Interviewer: The target is an archaeal NAD(P)-binding domain-containing protein: MGTVNVLEACKKAESRPILLEASSREVYGEPLYLPVNEAHPKRPKSVYGLTKLCAERACLSYSDRSGLDRSVNHVIMRFSNVYGSERDLPERVIPKFMDKALRGEDITLYGGEQILDFTFIDDTVSGIVKLAFRCLEGDGSIFGEDFHFVTGRGVSVSELANMIVGLVGSRSKIIHGVANSFEVRKFVGDLTKSHKILGYEPKVSLEHGLRILRDRTVPAIIAR

The starting design is an 87-residue minibinder: DDDDDDDDDDRRRRRRKRRRKMMKAMAKMLRLHLEKTPEKVKVKIDEGDDDLTLDAEAADDNVLVFRFDLDDDDKVFVIVILFFGFL

This is the structural model for those sequences.
Amino acid sequence: MGTVNVLEACKKAESRPILLEASSREVYGEPLYLPVNEAHPKRPKSVYGLTKLCAERACLSYSDRSGLDRSVNHVIMRFSNVYGSERDLPERVIPKFMDKALRGEDITLYGGEQILDFTFIDDTVSGIVKLAFRCLEGDGSIFGEDFHFVTGRGVSVSELANMIVGLVGSRSKIIHGVANSFEVRKFVGDLTKSHKILGYEPKVSLEHGLRILRDRTVPAIIAR
Amino acid sequence: DDDDDDDDDDRRRRRRKRRRKMMKAMAKMLRLHLEKTPEKVKVKIDEGDDDLTLDAEAADDNVLVFRFDLDDDDKVFVIVILFFGFL
């Protein structure tokens, strides 16, 4: 199901649904500055980022400012690296490092200088719920707007690996391999707008969120 | 004058309580969806004072629909969330 198909359904529905688009930090491409705010140029460098930006623009094309007879009210949400589910994809960096540390397997980093803004899943959920109720209860002033549900705190992949190994008390060693690329990805999001307008306030630090994830993961492994 | 203020305070208090319960229910359903559970989830919240209905349906893995049924005035508030390609 494509974004346009859902937009057409919303346009036709008598209930006048409000559409919340889950977009991504990847729409920004390579940041020109940090923290990245919503005014930052959107020049995606990946097919994924391009696809998400196209979905955002489709939402705008159906909005009231497009002069349509029957517009669709929408809000754009942009996320960074969401974590904290024990059912997360095993190839993602936090699940992968957590699993290796719990198994006592060494973690090899090729570079490890990448900076990422990790958001605990419960904080992501809190932000989305706050946005939803603002849409239901507000005067419509936020329709067409975009918001970041991020933390504003950057962590390197190397720092993350050390935090996880230390947290688990693992015998895992962190082995530094040769960097395969000189391109260093960095992202730290600006949450000033979401905080001011939606009351968004992430409450779970990375250290605390990793402890919660560890505590969720051990029982899930046993129950398999 | 003061009596009128007390009645308005009670109404505001009940509205905040219902709102909080609906927010918690939405959070629970949303969390289950984001955990990439393949199950379709329907949760209906009935409160003793008024029937407040929050209905959630995953139309597919990428589309989650919340329906807020607030009393019998035929008004249903609908929020559709698109998680297509969510990472």
């Amino acid at each position: 199901m494509g974004t346009v198909n859902v937009l057409e359904a919303c346009k036709k529905a008598e209930s006048r649904p409000i559409l919340l688009e889950a977009s991504s930090r990847e729409v920004y491409g390579e940041p020109l500055y940090l923290p990245v705010n919503e005014a930052h140029p959107k020049r995606p460098k990946s097919v994924y980022g391009l696809t998400k930006l196209c979905a955002e623009r489709a939402c705008l094309s159906y909005s009231d400012r497009s002069g349509l007879d029957r517009s669709v009210n929408h809000v754009i949400m942009r996320f960074s690296n969401v974590y904290g589910s024990e059912r997360d994809l095993p190839e993602r960096v936090i699940p992968k490092f957590m699993d290796k540390a719990l198994r006592g397997e060494d973690i090899t980093l090729y570079g490890g200088e990448q900076i990422l803004d990790f958001t605990f899943i419960d904080d992501t959920v809190s932000g989305i719920v706050k946005l939803a109720f603002r849409c239901l209860e507000g005067d419509g002033s936020i329709f067409g707007e975009d918001f970041h549900f991020v933390t504003g705190r950057g962590v390197s992949v190397s720092e993350l690996a050390n935090m996880i190994v230390g947290l688990v008390g693992s015998r895992s060693k962190i082995i530094h391999g040769v960097a395969n690329s000189f391109e260093v990805r960095k992202f730290v999001g600006d949450l000033t707008k979401s905080h001011k307008i939606l009351g968004y306030e992430p409450k779970v630090s990375l250290e605390h969120g990793l402890r919660i994830l560890r505590d969720r993961t051990v029982p899930a492994i046993i129950a398999r | 004058d003061d009596d009128d203020d007390d009645d308005d305070d009670d109404r505001r208090r009940r509205r905040r309580k219902r709102r909080r319960k609906m927010m918690k229910a939405m959070a629970k359903m949303l969390r289950l969806h984001l955990e990439k559970t393949p199950e379709k989830v329907k949760v209906k919240i009935d409160e003793g004072d008024d029937d407040l209905t929050l209905d959630a349906e995953a139309a597919d893995d990428n589309v989650l629909v919340f329906r807020f049924d607030l009393d019998d005035d035929d008004k249903v508030f609908v929020i559709v969330i698109l998680f297509f390609g969510f990472l």

Where do they meet?

Designer: The binder's first helix lies against the target's helical residues Ile121, Val125, Ile128, Val129 and Phe133. Its fourth strand pairs with the target strand running from Ile18 to Ala22, and its tail reaches target Tyr48, Lys52 and Phe79. Every structure and effect here is predicted; none is measured.

Interviewer: So if I introduce Glu35Asp and Leu82Asn into the binder, does binding go down?

Designer: No, it is predicted to go up, making this the current lead. Asn82 keeps the strand pairing and trades leucine's greasy contacts for hydrogen bonds to target Thr3 and Glu21. Asp35 gives up a salt bridge to target Arg87 but hydrogen-bonds to Ser85 and the Glu86 backbone. Either could be responsible.

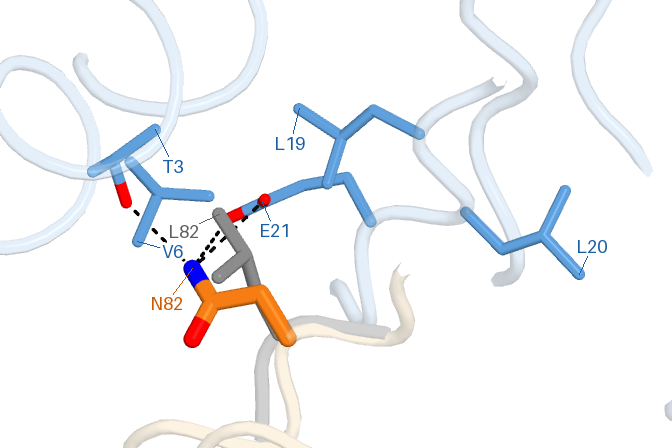
Leu82Asn near target Thr3 and Glu21, with the old side chain gray, the new one orange and target residues blue. Only one of the repeated predictions is pictured each time, with dashes for its possible hydrogen bonds; the text counts only contacts that most of the models share.

Interviewer: Do His33Phe, Phe68Trp and Phe86Leu make it a weaker binder?

Designer: No, predicted binding is about unchanged, so the current lead stays. Phe33 makes no steady contact, and Trp68 covers target Phe133 and Leu136 as phenylalanine does. The smaller Leu86 keeps target Phe79 and adds Ala22, but loses Val82, Ile121 and Thr124.

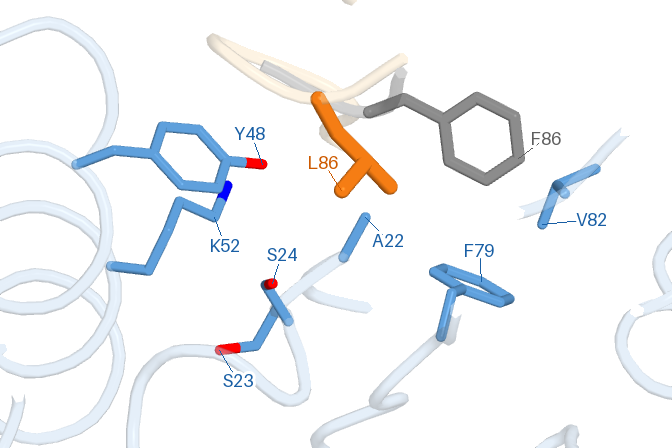
Phe86Leu near target Ala22, Phe79 and Val82.

Interviewer: Rate Arg31His with Lys36Trp.

Designer: Neutral, the predictions suggest, and neither is kept. His31 loses the salt bridge to target Asp122 but packs against it and Val125. Trp36 gains a backbone hydrogen bond to target Arg87, which may compensate.

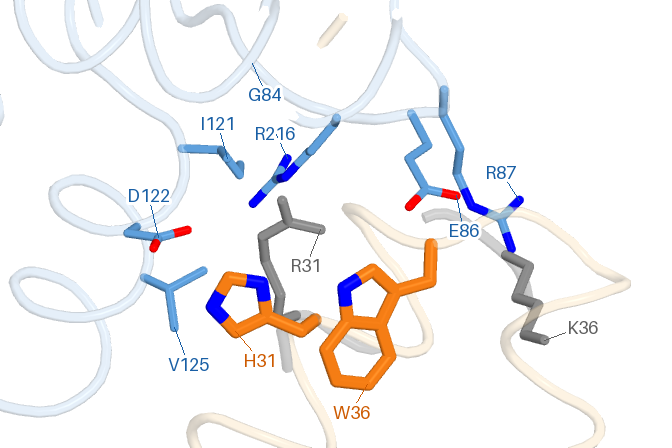
Arg31His and Lys36Trp near target Arg87, Asp122 and Val125.

Interviewer: If I introduce Phe83Tyr and Leu87Lys, does binding go down?

Designer: Yes, predicted binding drops, so both are discarded. Tyr83 loses phenylalanine's contact with target Ile128, perhaps because a hydroxyl suits that hydrophobic spot poorly. Lys87 rests on target Tyr48 and gives up a backbone hydrogen bond to Arg92.

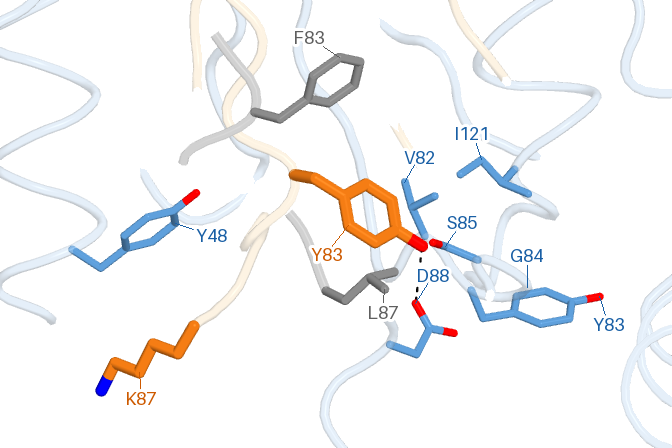
Leu87Lys and Phe83Tyr near target Tyr48 and Val82, with the old binder laid onto the new pose.

Interviewer: Do Met26Trp and Arg31His weaken the binder?

Designer: Yes, it is predicted to be far weaker, and the current lead stands. Trp26 keeps target Val129 and Ala132 but loses Phe133, as does binder Phe68. His31 hydrogen-bonds to target Asp122 and is tolerated alongside Trp36, so I suspect a rigid indole fits badly where flexible methionine sits.

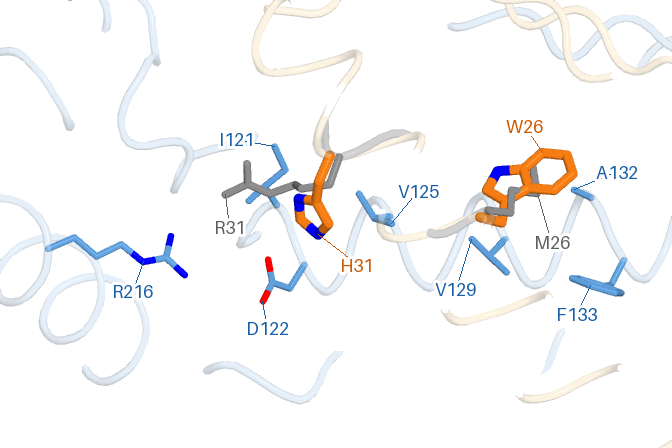
Arg31His and Met26Trp near target Asp122, Val129 and Phe133.

Interviewer: How do you rate Leu30Met, Leu34Ile and Leu87Ile?

Designer: Most likely neutral, as modelled, and they aren't adopted. These conservative swaps preserve the main contacts: Met30 with target Val125 and Ile128, Ile34 with Ile121, and Ile87's backbone with Arg92.

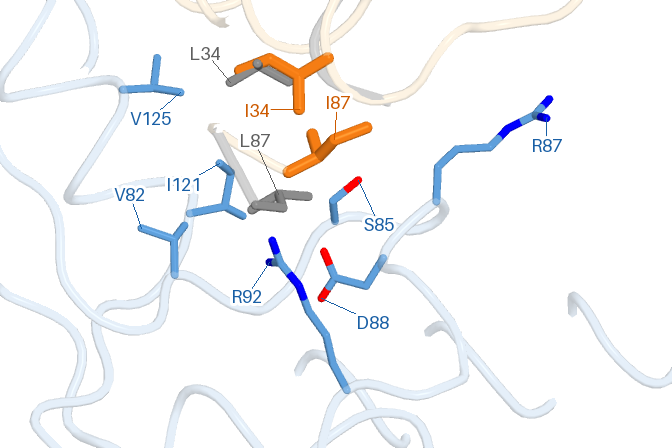
Leu87Ile and Leu34Ile near target Arg92 and Ile121.

Interviewer: With Met22Ser, Arg31Met and Leu34Ile, does binding go down?

Designer: Yes, computed binding falls, so they are left behind. Ser22 still touches target Phe133 but offers less hydrophobic surface. Met31 packs on target Ile121 and Val125, losing the bonds to Asp122 and Gly84. Ile34 is tolerated in the previous mutant, which points toward the other substitutions.

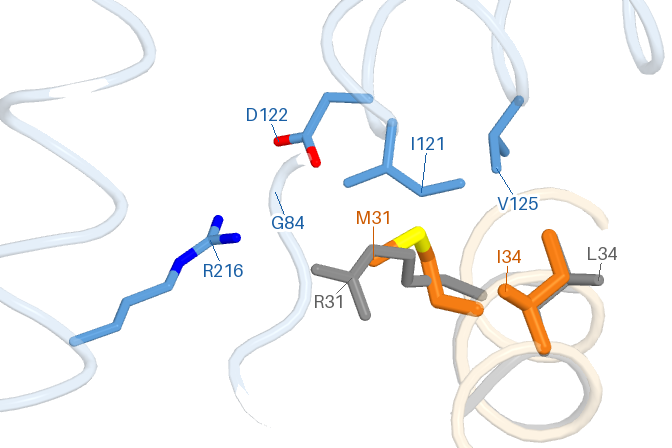
Arg31Met and Leu34Ile near target Ile121, Asp122 and Val125.

Interviewer: Do Met22Phe, Val80Phe and Phe84Trp make a weaker binder?

Designer: Yes, a much weaker one in the prediction, and none survives. The pose shifts, with Phe80 pairing with target Leu20 and Ala22 instead of Ile18 and Leu20. Phe22 leaves target Phe133, and Trp84 loses the backbone bond to Lys52. The added bulk may push the strand out of register.

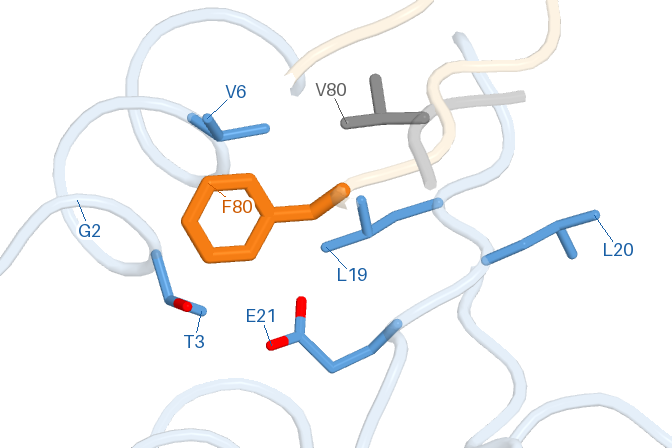
Val80Phe near target Thr3, Val6 and Leu20, with the old binder laid onto the new pose.

Interviewer: Rate Arg19Tyr, Phe68Tyr and Phe86Ala.

Designer: Predicted to be harmful, so the current lead remains. Tyr19 cannot keep arginine's salt bridge to target Glu137, and both tyrosines lose target Phe133. Ala86 abandons phenylalanine's hydrophobic contacts and only grazes target Tyr48. Any of these losses could matter.

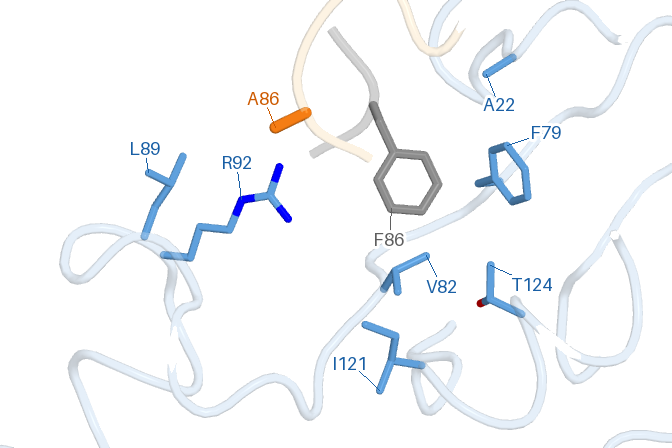
Phe86Ala near target Phe79, Val82 and Ile121.

Interviewer: If I introduce Glu39Val, Phe86Leu and Leu87Phe, does binding drop?

Designer: No, predicted binding rises, and this becomes the current lead. Leu86 keeps target Phe79, while Phe87 takes over packing on target Val82, so the tail may fit better with its ring one position along. Binder Arg31 also gains a salt bridge to target Glu86. Val39 makes no steady contact, and no substitution can take sole credit.

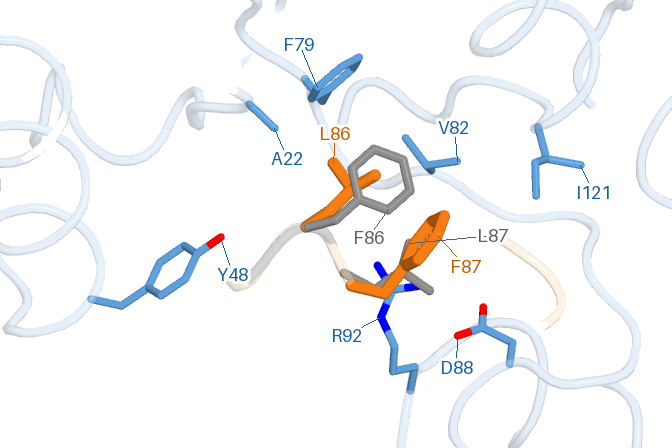
Phe86Leu and Leu87Phe near target Phe79 and Val82.

Interviewer: Do His33Phe, Thr37Arg and Phe84Ala weaken binding?

Designer: No, they are predicted to strengthen it, and all carry forward into the current lead. The contacts don't explain why. Phe33 stays off the target, Arg37 only brushes target Arg87, and Ala84 keeps the same backbone hydrogen bond to target Lys52.

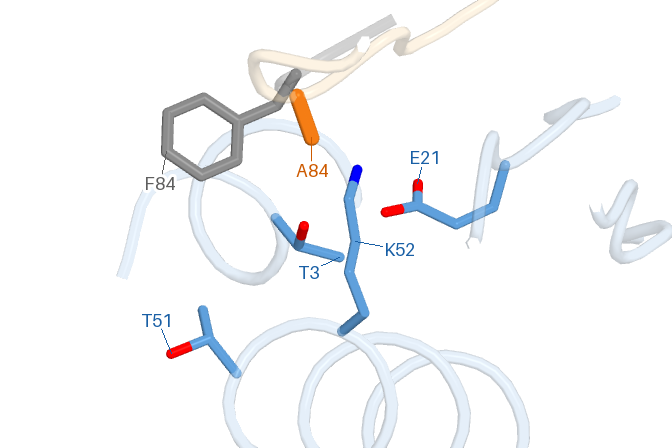
Phe84Ala near target Glu21 and Lys52.

Interviewer: What is your rating of Arg19Lys, Ala27Val and Lys36Leu?

Designer: Harmful, by prediction, so they are set aside. Lys19 keeps the salt bridge to target Glu137, Val27 packs more fully on Val125 and Val129, and Leu36 on Arg87. Nothing there explains the decline, so added contact needn't mean improvement.

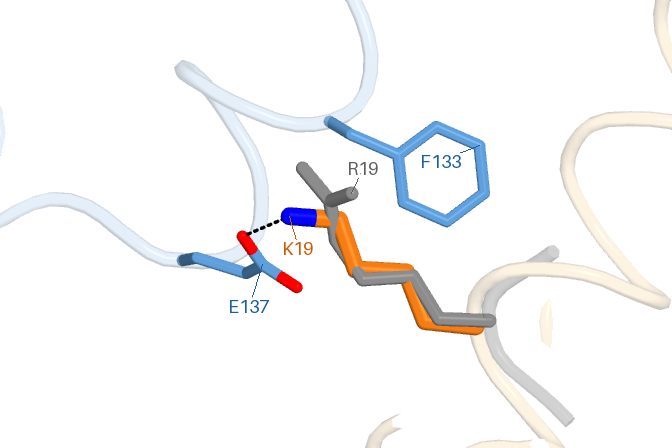
Arg19Lys beside target Phe133 and Glu137.

Interviewer: With Met22Leu, Asn62Asp and Asp72Ala, does binding go down?

Designer: No, it is expected to hold steady, and the current lead stays. Leu22, similar to methionine in size and greasiness, still packs on target Phe133. The other substitutions sit in binder loops without steady target contact.

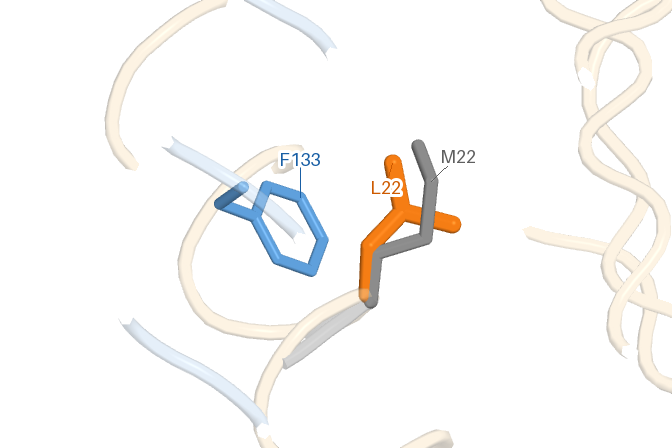
Met22Leu beside target Phe133.

Interviewer: Do Asp61Lys and Phe77Gln make the binder weaker?

Designer: No, modelled binding is much the same, and neither is taken up. Lys61 lies off the interface. Gln77 still rests on target Leu136, suggesting that this contact doesn't need a ring.

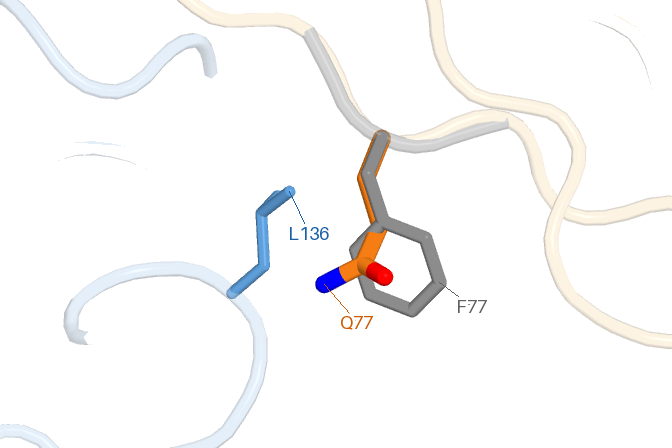
Phe77Gln beside target Leu136.

Interviewer: Rate Ala84Val with Leu86Val.

Designer: Probably neutral, according to the prediction, so the current lead holds. Val84 retains the backbone bond to target Lys52. Val86 keeps target Phe79 and adds Ala22 and Ser23, so a smaller branched side chain seems sufficient.

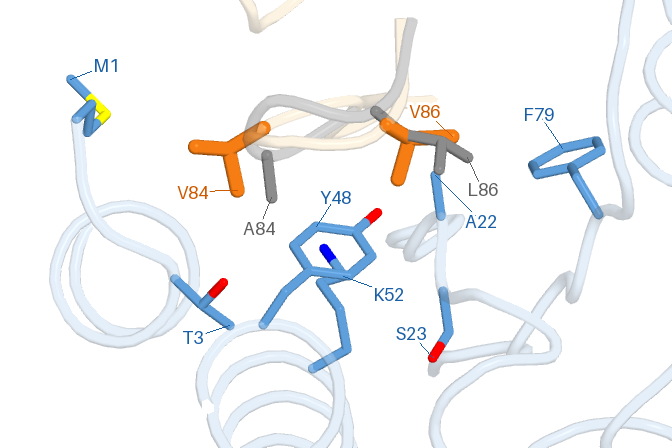
Leu86Val and Ala84Val near target Ala22, Lys52 and Phe79.

Interviewer: If I introduce Ala27Leu, Lys36Tyr and Ala84Gly, does binding fall?

Designer: Yes, it is predicted to fall, and they are dropped. Gly84 loses the backbone bond to target Lys52, perhaps through extra flexibility. Leu27 presses on target Val125, while Tyr36 only skims Glu86 and Arg87. Both mutants that enlarge binder Ala27 fare worse, hinting at crowding, though both also replace Lys36.

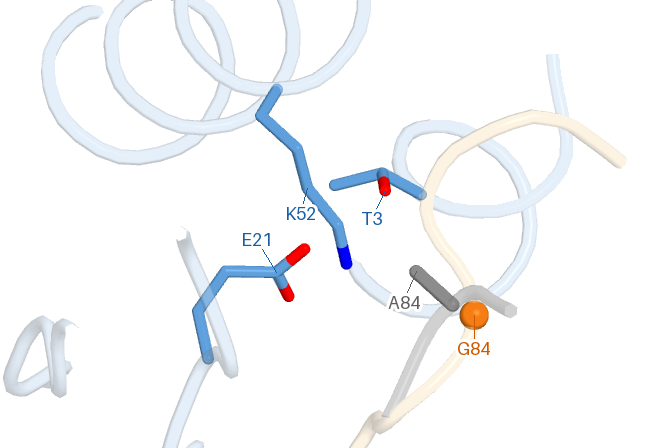
Ala84Gly near target Glu21 and Lys52.

Interviewer: Do Met22Leu and Ala84Glu give a weaker binder?

Designer: No, computed binding is about level, leaving the current lead in place. Leu22 again covers target Phe133. Glu84 keeps the backbone bond to target Lys52 and hydrogen-bonds to Thr3, a gain possibly offset by repulsion from Glu21.

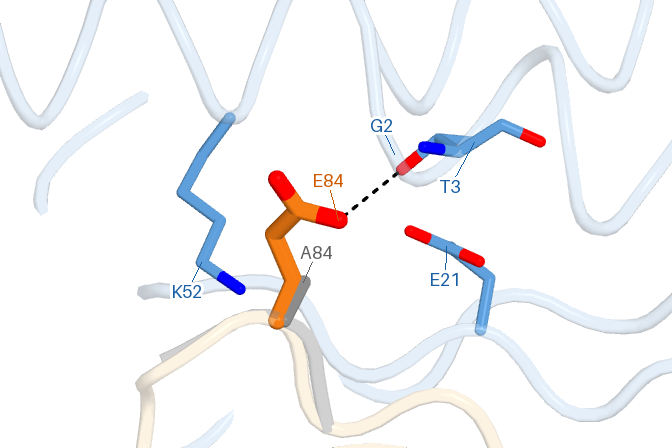
Ala84Glu near target Thr3, Glu21 and Lys52.

Interviewer: How do Phe68Pro, Ile79Asn and Asn82Leu rate?

Designer: Harmful, the prediction says, and they aren't kept. The pose shifts, and Pro68 loses target Phe133. Asn79 leaves the hydrophobic patch of target Leu20, Ala132 and Leu136 for Ser15 and Pro17. Leu82 loses asparagine's hydrogen bonds and the strand pairing. Since leucine pairs normally there in the starting design, it is unlikely to cause the shift alone.

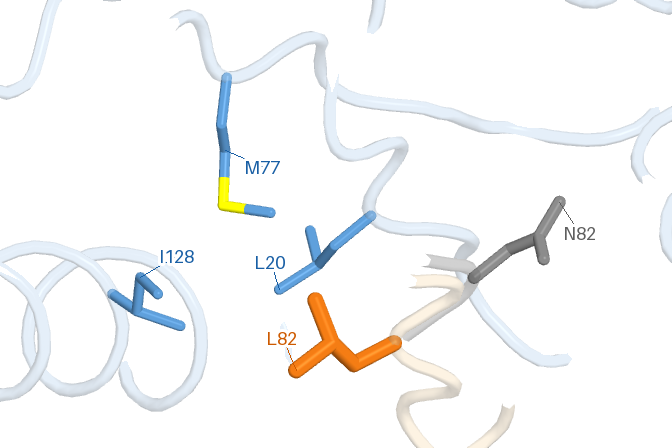
Asn82Leu near target Leu20, Met77 and Ile128, with the old binder laid onto the new pose.

Interviewer: Which design is best overall?

Designer: The one carrying His33Phe, Glu35Asp, Thr37Arg, Glu39Val, Leu82Asn, Phe84Ala, Phe86Leu and Leu87Phe. It is predicted to bind far better than the start, with a confidently modelled interface.

Its sequence is: DDDDDDDDDDRRRRRRKRRRKMMKAMAKMLRLFLDKRPVKVKVKIDEGDDDLTLDAEAADDNVLVFRFDLDDDDKVFVIVINFAGLF

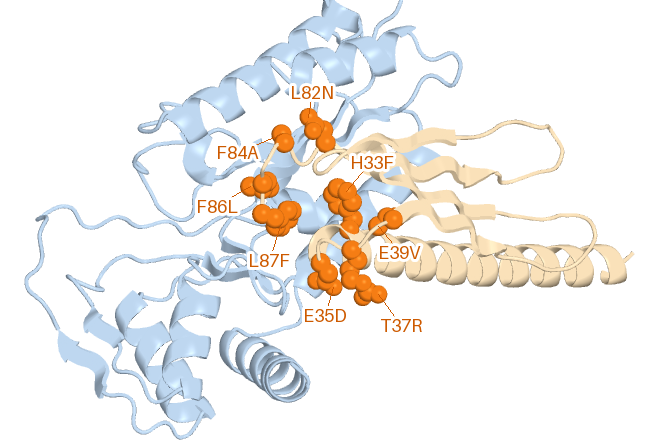
The final complex, with the target pale blue, the binder pale orange and side chains that differ from the start as orange spheres.

Interviewer: What does this target want from a binder?

Designer: The predictions favor a strand paired with target Ile18 to Ala22, with compact, hydrophobic Val78, Ile79, Val80 and Ile81, then Asn82 bonding to target Thr3 and Glu21. On the binder's helix, they favor methionine or leucine at 22 and 30, Met26 and aliphatic residue 34, covering the target from Ile121 to Phe133 with help from Phe68. Binder Arg19 and Arg31 meet target Glu137 and Asp122, and Asp35 bonds to Ser85.

In the tail, they favor Phe83 against target Ile128, a residue 84 whose backbone holds Lys52, leucine or valine at 86 against Phe79, and Phe87 against Val82.

They disfavor mutants with added bulk at binder positions 26, 27 or 80, serine or phenylalanine at 22, polar groups at 79 or 83, tyrosine or proline at 68, glycine at 84, or alanine at 86. Those substitutions all come in combinations, so each warning is an inference.